Changing an antibody Fv against a Bacteroidales acyltransferase

The starting design is an antibody Fv, with a heavy chain (HC) and a light chain (LC), set against UDP-3-O-(3-hydroxymyristoyl)glucosamine N-acyltransferase from a Bacteroidales bacterium, possibly just one domain of it. All structures and binding outcomes here are computed predictions, not measurements.

Target: MEFTAPQIADFIQGTIVGDPSVKVKSFSKIEEGQPGTLSFLSNPKYNQYIYDCNASVILVNKDFEPEKEVKGTLIKVENAY

Starting design: VH: EVQLQQSGPELEKPGASVKISCKASGYTLTLSKMNWVKQSNGKSLEWIGNIFPELGLKSYNQKFKGRATLTVDKSSSTAYMQLKSLTSEDSAVYYCARDLDLIPSMAYWGQGTTLTVSS VL: DIQMTQSPASLSASVGETVTITCRASKNIEYGLAWYQQKQGKSPQLLVYNANNLAEGVPSRFSGSGSGTQFSLKINSLQPEDFGSYYCQHTKGAVHTFGGGTKLEIK

The two are predicted to dock like this:
Amino acid sequence: MEFTAPQIADFIQGTIVGDPSVKVKSFSKIEEGQPGTLSFLSNPKYNQYIYDCNASVILVNKDFEPEKEVKGTLIKVENAY
Amino acid sequence: EVQLQQSGPELEKPGASVKISCKASGYTLTLSKMNWVKQSNGKSLEWIGNIFPELGLKSYNQKFKGRATLTVDKSSSTAYMQLKSLTSEDSAVYYCARDLDLIPSMAYWGQGTTLTVSS
Amino acid sequence: DIQMTQSPASLSASVGETVTITCRASKNIEYGLAWYQQKQGKSPQLLVYNANNLAEGVPSRFSGSGSGTQFSLKINSLQPEDFGSYYCQHTKGAVHTFGGGTKLEIK
């Protein structure tokens, strides 16, 4: 089963940043993100993994500010940690 | 399979508080929310609220906001619903129910917990 | 808040008949609707999610349809085990609301 970024954002009441047309089928850890997967970046300890993460959608805290380009679409959520 | 086991029946007086537990076991659903549902007299269903355990995100039906509190202990895979300032109208069966991953539809239900509030 | 109007409140039918239960949402909820079945003395069970997807293990004689504000649950060729109560629930956004329910009884 596939999910679009808008469907995920509605599920978690998040805000999409980036391409809203991306789709995901499964979960992956932020350090092992693959195309077509959804990853969480909730613990700031793991912030550095986001820049090499290939997940199509990454859930981040609403206050997260990327320092460089991120490959996937971000969905900003309250209380991501 | 995911299984949800709720705590046993509760008998309380008006004005008291109650805390109902819901322990999850079986295959882990990491992208799903735990919901709480009230059923009065075996008829109408009322959604109380849900919690997304991974992020701690909570949502409440306005009718229960301020009286219901949803929490999760991830280490024990147990969700809790606390309801305070009880009245006789709170007498009902309460269910926990878990969504499918990323689908806000309750696929897995606990057995229900009967709450009786009487003076 | 989004209000759900479910009809009929009760319905009598015979084994082998086809029945339809409807739900109307007060606002556009796209495909964000679920259907549940509850048999006497048991917990509810999911039948349909996202308006038209059958849950795992649900017989194909059940079908959901609709989008926007008008939704239906259809049960073809009723079986004895189908009698009980049915509920719709909207699932759009943060707050989710049930319809009033339909009691399906044997005629």
């Amino acid at each position: 089963m596939e999910f679009t970024a808008p469907q995920i954002a509605d599920f978690i009441q998040g805000t999409i940043v980036g391409d809203p047309s991306v789709k995901v089928k499964s979960f992956s850890k932020i350090e092992e993100g693959q195309p077509g997967t959804l990853s969480f970046l909730s613990n700031p300890k793991y912030n550095q993994y986001i820049y090499d993460c290939n997940a199509s959608v990454i859930l981040v805290n609403k206050d997260f500010e990327p320092e460089k380009e991120v490959k996937g679409t971000l969905i900003k959520v309250e209380n991501a940690y | 399979e995911v299984q949800l086991q709720q705590s046993g029946p509760e008998l309380e007086k008006p004005g008291a508080s109650v805390k109902i537990s819901c322990k999850a076991s079986g295959y882990t659903l990491t992208l799903s929310k735990m919901n709480w549902v009230k059923q009065s007299n075996g008829k109408s269903l009322e959604w109380i609220g849900n919690i997304f355990p991974e992020l701690g995100l909570k949502s409440y039906n306005q009718k229960f906001k301020g009286r219901a509190t949803l929490t999760v202990d991830k280490s024990s895979s147990t969700a809790y619903m606390q309801l305070k300032s009880l009245t006789s109208e709170d007498s009902a069966v309460y269910y926990c129910a878990r969504d499918l991953d990323l689908i806000p539809s309750m696929a897995y239900w606990g057995q229900g917990t009967t709450l009786t509030v009487s003076s | 808040d989004i209000q759900m109007t479910q009809s009929p409140a009760s319905l009598s039918a015979s084994v082998g008949e086809t029945v339809t239960i409807t739900c109307r949402a007060s606002k556009n909820i796209e495909y964000g609707l679920a259907w549940y079945q509850q048999k006497q003395g048991k917990s509810p069970q999911l039948l349909v999610y996202n308006a038209n997807n059958l849950a795992e293990g649900v017989p194909s004689r059940f079908s959901g349809s609709g989008s926007g504000t008008q939704f239906s649950l259809k049960i073809n060729s009723l079986q004895p085990e189908d009698f009980g109560s049915y509920y719709c629930q909207h699932t759009k956004g943060a707050v989710h609301t049930f319809g009033g329910g339909t009691k399906l009884e044997i005629k």

Numbering is sequential along each chain. HC L31 and F52 together cover target F11, I12, L38 and F40, while HC L102, I103 and P104 cover target M1, F3, I8 and F11. HC K33 hydrogen-bonds to target Q13 and the F11 backbone, and the LC G93 backbone to target D10 and Q13. Each round changes the template, the best design so far.

Q: Does HC D101I + HC L102M + LC G93T compromise predicted binding?

A: No, it roughly matches the template, which stays. HC I101 settles against target F3, Q7, I8 and F11, where the aspartate only grazed F3. However, HC M102 gives up target I8 and F11 for M1, HC I103 and P104 lose their packing, and LC T93 lacks the glycine's hydrogen bonds. Gains and losses seem to cancel.

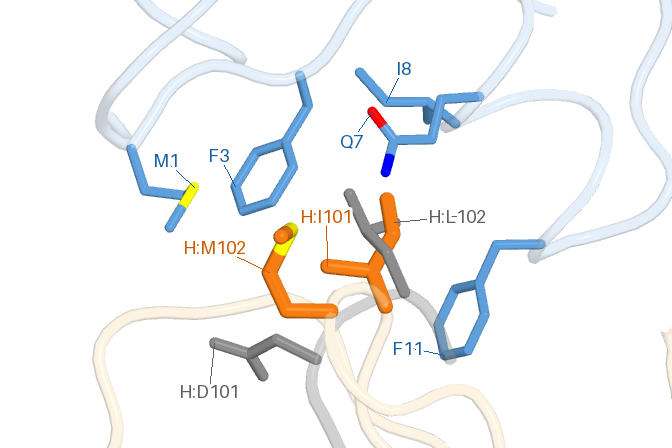
HC L102M + HC D101I by target F3, I8 and F11, with the old binder laid onto the new pose (old side chains gray, new orange, target blue). The close-ups each come from a single predicted structure, whose polar contacts are dashed; the discussion ignores those that don't recur across predictions.

Q: Does HC L57Q + HC D99T + HC L102F leave predicted binding unchanged?

A: No, it goes up, and this becomes the template. HC F102, in CDR-H3, keeps the leucine's contacts with target F3 and I8, lets go of F11 and adds V24, S26, F27 and L38. HC Q57 hydrogen-bonds to the target E78 backbone, which a leucine side chain cannot do, while HC position 99 still only brushes target F11. Broader nonpolar burial and the new bond may both help.

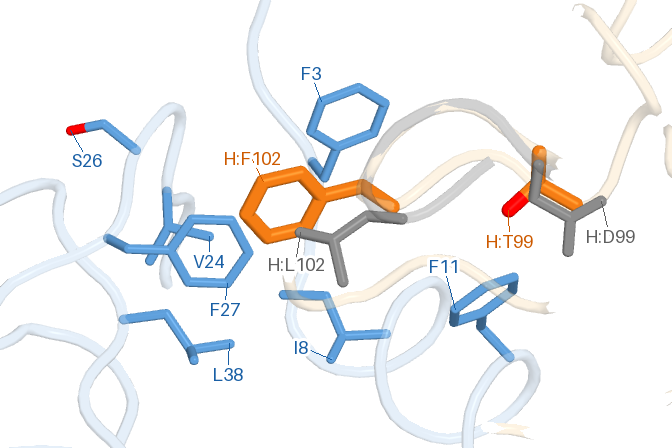
HC L102F + HC D99T near target F3, I8, F11, F27 and L38.

Q: Is the HC L31F + HC F52I variant a weaker or stronger partner?

A: Stronger, the prediction suggests, and it takes over as the template. In CDR-H1, HC F31 keeps target F27 and trades F11 and I12 for the strand residues F40 and L59. The smaller HC I52 retains target I12 but leaves F40. HC F102 picks up target F11 and I12, and HC Q57 loses its bond to target E78. Moving the ring from position 52 to 31 plausibly fits this hydrophobic surface better.

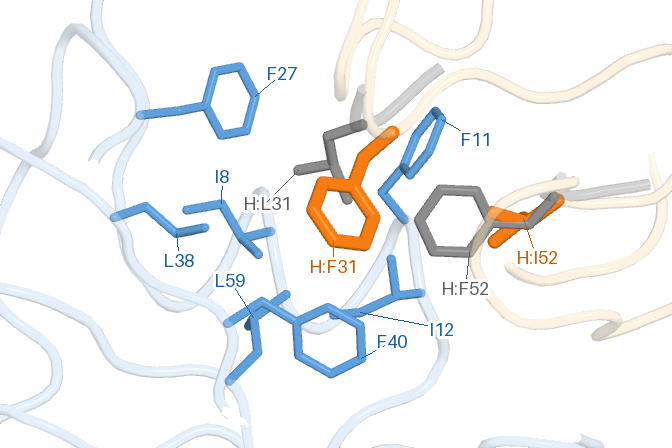
HC L31F + HC F52I among target I12, F27, F40 and L59.

Q: Is HC T30W + HC K33Y expected to strengthen binding?

A: No, predicted binding gets weaker, so the template stands. HC W30 touches target F27 as the threonine did, and HC Y33 preserves both the packing on target F11 and the bond to its backbone. HC F31, though, loses target F27, while HC L55 gains V77. The tryptophan may crowd its neighbour, or the lysine's charge may matter, but the contacts do not settle it.

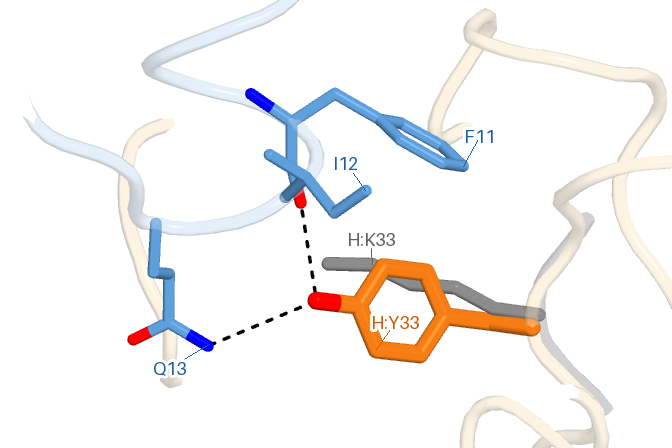
HC K33Y beside target F11, I12 and Q13.

Q: Good or bad for predicted binding: HC P104R + LC G93S?

A: Very bad, and the template is kept. In it, HC P104 rests on target F11 and the LC G93 backbone bonds to target D10, both on a helix. The variant cannot be placed reliably, so its contacts are unknown. Proline and glycine have unusual backbone preferences, and replacing them could reshape either CDR3 loop.

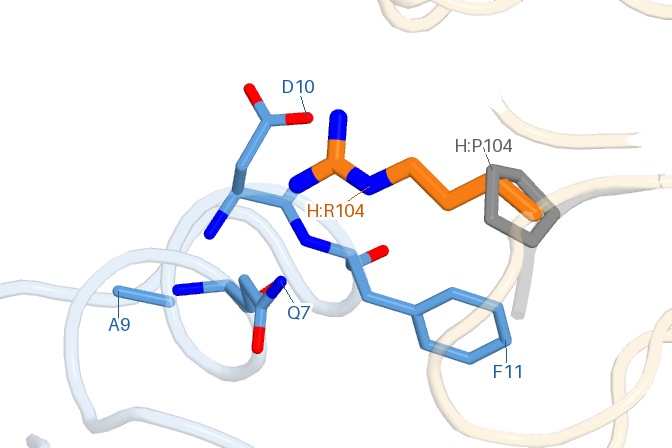
HC P104R near target Q7, D10 and F11, laid onto the template's pose.

Q: Does HC I52A + HC L55Y + LC K92R compromise binding in the model?

A: Yes, severely, and it is dropped. HC A52 no longer holds target I12. In CDR-H2, HC L55 lay against target I12, F40 and N79 and paired backbone to backbone with A80; the tyrosine packs only on I12, with a backbone bond to N79. HC P53 and K74 both lose target Y81. A new salt bridge from LC R92 to target D10 apparently cannot repay the looser hold on the target's C-terminal loop.

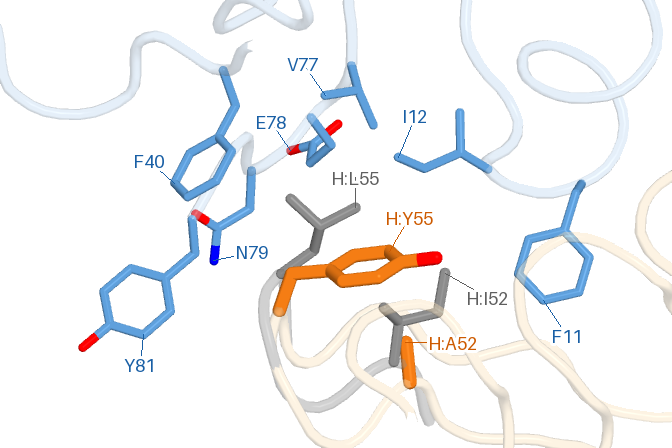
HC L55Y + HC I52A near target I12, F40, N79 and Y81.

Q: Does HC T30S + HC F102G leave modelled binding unchanged?

A: No, it falls sharply, and the template remains. The variant has no trustworthy pose. Serine only trims a methyl group from HC T30, which touched target F27, whereas glycine removes a ring that met target F3, I8, F11, I12, F27 and L38. Emptying that hydrophobic cluster is the likelier cause.

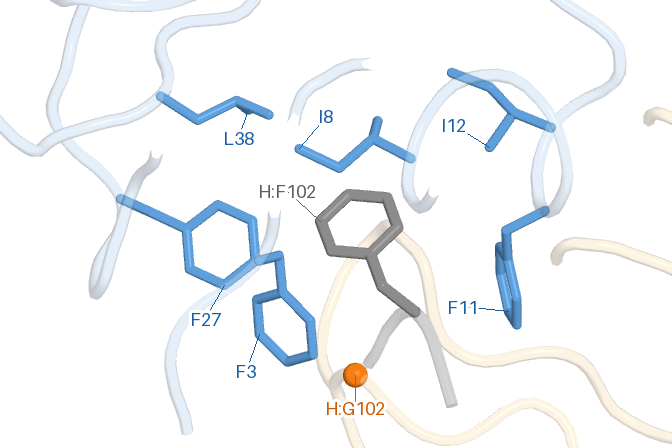
HC F102G amid target F3, I8, F11, I12, F27 and L38, laid onto the template's pose.

Q: Is the HC K33W + LC G93H variant predicted to be a weaker or stronger partner?

A: Much weaker, it appears, so neither change is kept. HC W33 still leans on target F11 but makes no bond to its backbone, and LC H93 merely skims target D10, where the glycine made a hydrogen bond. HC L55 also slips off target I12 and N79. Extra bulk seems a poor substitute for two polar links to the helix.

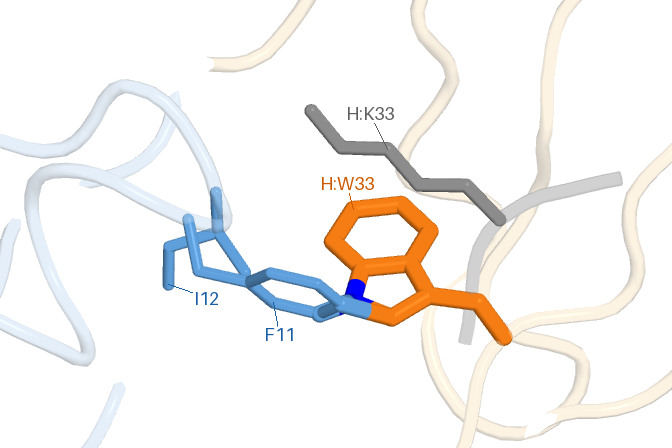
HC K33W next to target F11 and I12.

Q: Does HC F31Y + HC L55V strengthen predicted binding?

A: No, it gets weaker, and the template holds. HC Y31 keeps target F27 and L59 but exchanges F40 for L38. The shorter HC V55 keeps target F40, leaves I12 and N79, and shifts its backbone pairing from A80 to Y81. A hydroxyl in nonpolar surroundings or the shifted loop could be responsible.

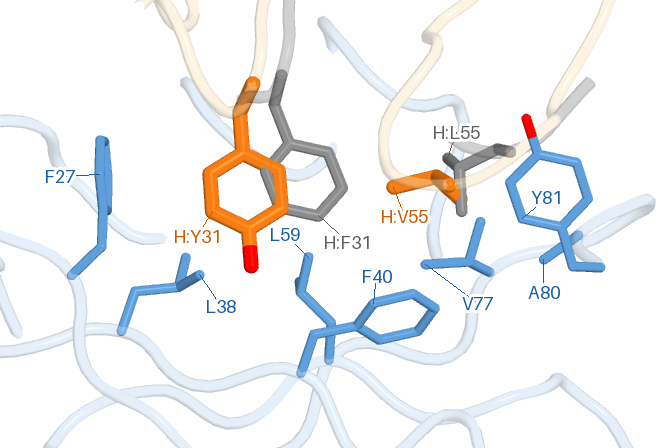
HC L55V + HC F31Y by target F27, F40, L59, A80 and Y81.

Q: Good or bad for computed binding: HC P53V + HC D101F?

A: Bad, by a wide margin, and it is discarded. In the template, the HC P53 backbone bonds to target Y81 and HC D101 lies against target F27. With no dependable pose for the variant, any reason is tentative: valine may relax the CDR-H2 turn, or a second ring beside HC F102 may not fit.

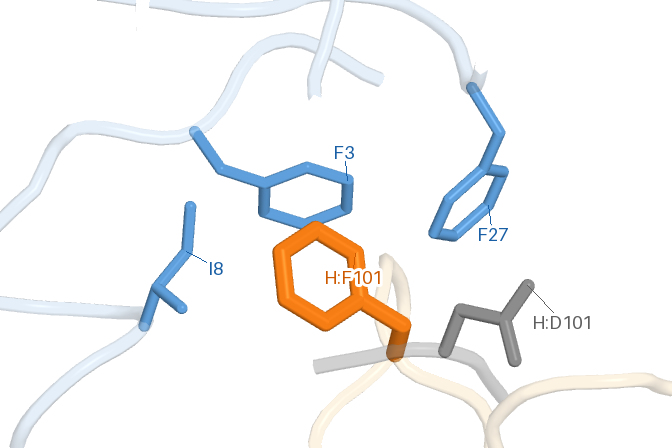
HC D101F near target F3, I8 and F27, laid onto the template's pose.

Q: Is HC F31N + HC L55F predicted to compromise binding?

A: Yes, heavily, so the template carries on. The model finds no convincing placement. Asparagine at HC 31 is small and polar, an unlikely match for target F27, F40 and L59. Phenylalanine at HC 55 remains hydrophobic but may be too broad for the leucine's place between target I12, F40 and N79.

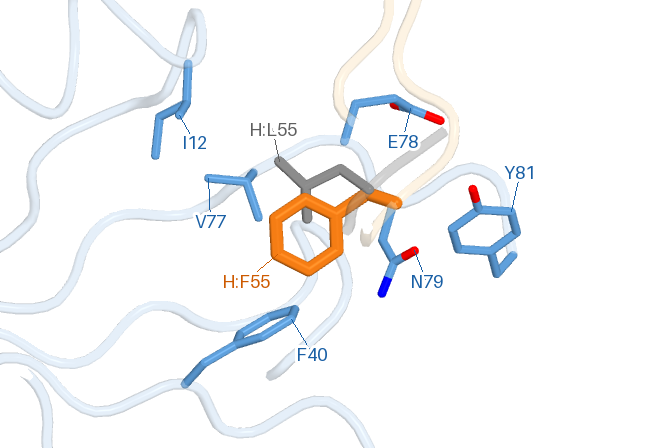
HC L55F near target I12, F40, V77 and N79, laid onto the template's pose.

Q: Does HC L55Q + HC Q57K leave predicted binding unchanged?

A: No, it drops steeply, and both changes are set aside. The pose is too uncertain to read. Glutamine at HC 55 would bring an amide against the nonpolar target I12 and F40, and lysine replaces HC Q57, which in this template bonds to the target I12 backbone. Losing the leucine's hydrophobic fit is a plausible explanation.

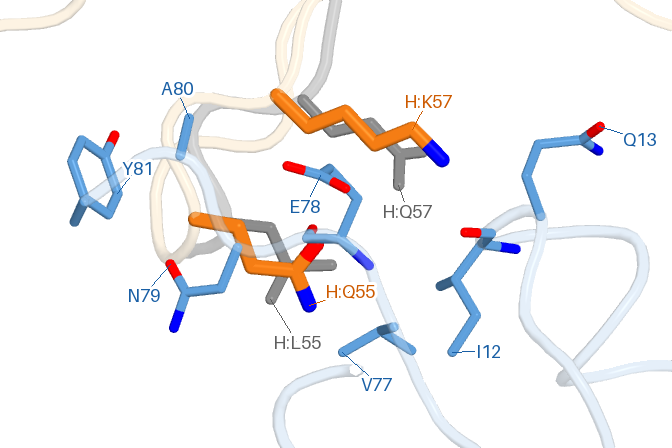
HC L55Q + HC Q57K near target I12, Q13, E78 and A80, laid onto the template's pose.

Q: Is the HC Q57R + HC F102L variant a weaker or stronger partner in the model?

A: Apparently neither, and the template stays. HC R57 keeps the bond to the target I12 backbone, adds one to the Q13 backbone and forms a salt bridge with E78. HC L102 holds target F3, I8, F11 and F27 but misses I12 and L38. The polar gains may offset the reduced packing, or both changes may matter little.

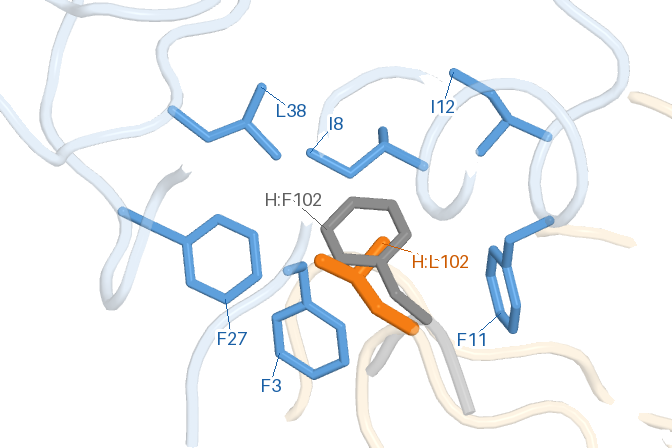
HC F102L among target F3, I8, F11, I12, F27 and L38.

Q: Does HC T30D + HC F31R + HC K33E strengthen modelled binding?

A: No, it becomes far weaker, with no credible pose, and the template is retained. The changes put charges where HC T30 and F31 met the nonpolar target F27, F40 and L59, and burying charge is costly. Glutamate at HC 33 also cannot normally donate a hydrogen bond to the target F11 backbone as lysine does. Any of these could contribute.

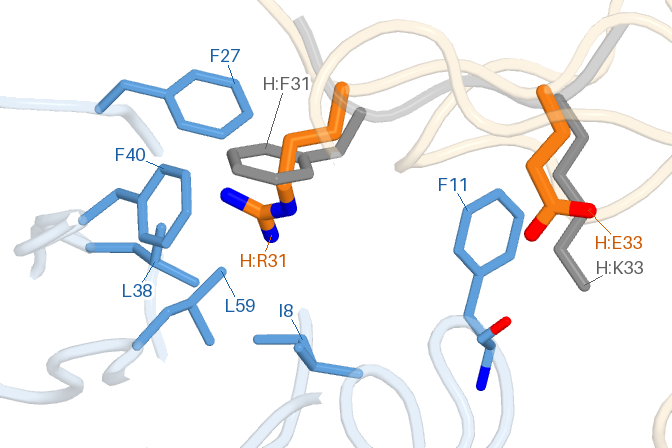
HC F31R + HC K33E near target F11, F27, F40 and L59, laid onto the template's pose.

Q: Good or bad for predicted binding: HC K33I + HC L100S?

A: Very bad, so nothing carries forward. HC I33 still touches target F11, but its side chain cannot hydrogen-bond. HC position 100 has only glancing contact with target F11 either way. HC L55 loses target I12, N79 and its pairing with A80, although LC G93 and A94 gain backbone bonds to target Q13. The lysine may help position the wider interface, or HC L100 may support its own loop.

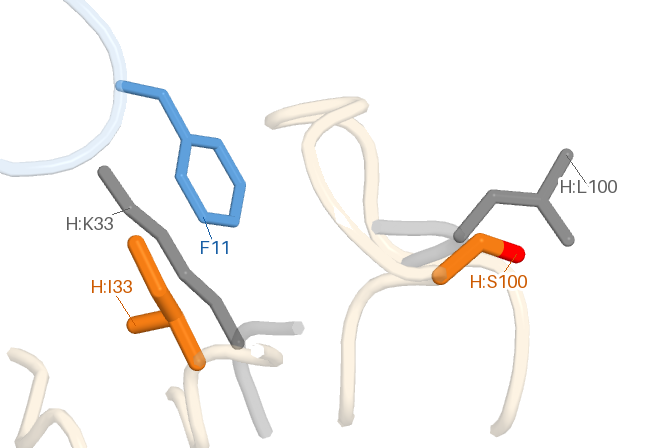
HC K33I + HC L100S beside target F11.

Q: Does HC F31W + LC A55E compromise computed binding?

A: No, it is an improvement and becomes the template. HC W31 meets the same target F27, F40 and L59 as the phenylalanine, and its larger ring may cover them more fully. HC L55 gains target V77, while HC T30 leaves F27. LC position 55, in CDR-L2, makes no lasting contact before or after, so the tryptophan is the likelier contributor, though it is not tested alone.

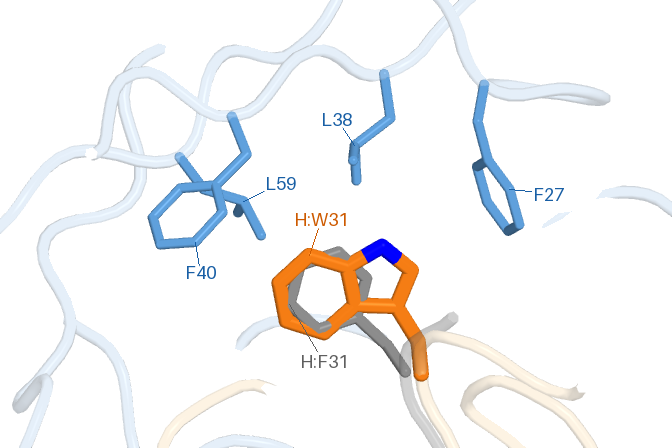
HC F31W against target F27, L38, F40 and L59.

Q: Does HC W31L + HC I52L leave predicted binding unchanged?

A: No, it goes down a long way, and the template is kept. HC L31 reaches only target F27, giving up F40 and L59. HC L52 hardly meets target I12, where the isoleucine packed, and HC L55 loses I12 too. Leucine seems too small to span the patch at 31, and its different branching may matter at 52.

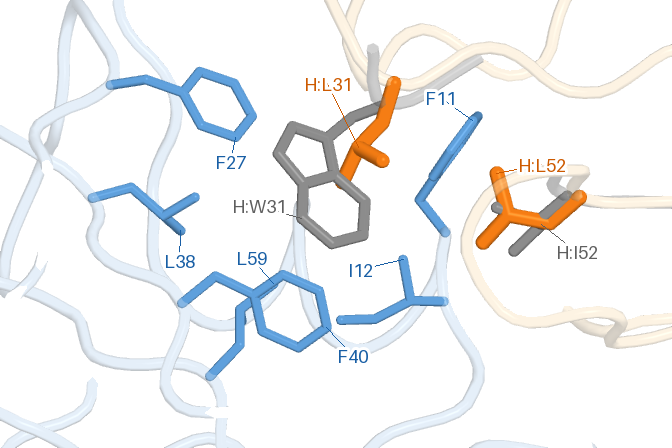
HC W31L + HC I52L among target I12, F27, F40 and L59.

The best design overall comes from the HC F31W + LC A55E round. Relative to the start it carries HC L31W + HC F52I + HC L57Q + HC D99T + HC L102F + LC A55E. It is predicted to bind far better, with a confidently modelled interface.

Final design: VH: EVQLQQSGPELEKPGASVKISCKASGYTLTWSKMNWVKQSNGKSLEWIGNIIPELGQKSYNQKFKGRATLTVDKSSSTAYMQLKSLTSEDSAVYYCARTLDFIPSMAYWGQGTTLTVSS VL: DIQMTQSPASLSASVGETVTITCRASKNIEYGLAWYQQKQGKSPQLLVYNANNLEEGVPSRFSGSGSGTQFSLKINSLQPEDFGSYYCQHTKGAVHTFGGGTKLEIK

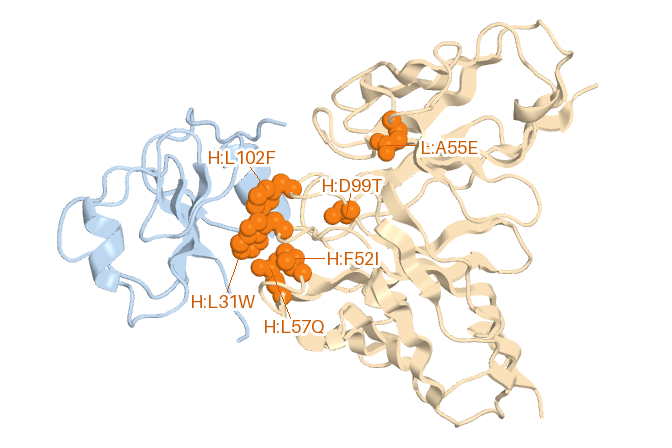
The whole final complex, target pale blue and binder pale orange, with side chains that differ from the start as orange spheres.

Every round combines changes, so preferences at single positions are inferences. The predictions favor broad hydrophobic cover of the target's helix and neighbouring strands. That means a large aromatic at HC 31, tryptophan or phenylalanine, over target F27, F40 and L59, and phenylalanine at HC 102 among target F3, I8, F11, I12, F27 and L38. Leucine at HC 102 holds level when paired with arginine at HC 57. Isoleucine at HC 52 and leucine at HC 55 suit target I12, with the latter also lying along the target's C-terminal loop.

Around this core, the predictions favor hydrogen-bond donors facing the target backbone: lysine at HC 33 for F11, and glutamine or arginine at HC 57 for I12. They also favor keeping HC P53, HC P104 and LC G93, which meet target Y81, F11 and D10. They disfavor small, polar or charged residues at HC 31, an empty site at HC 102, and replacing HC K33 or L55.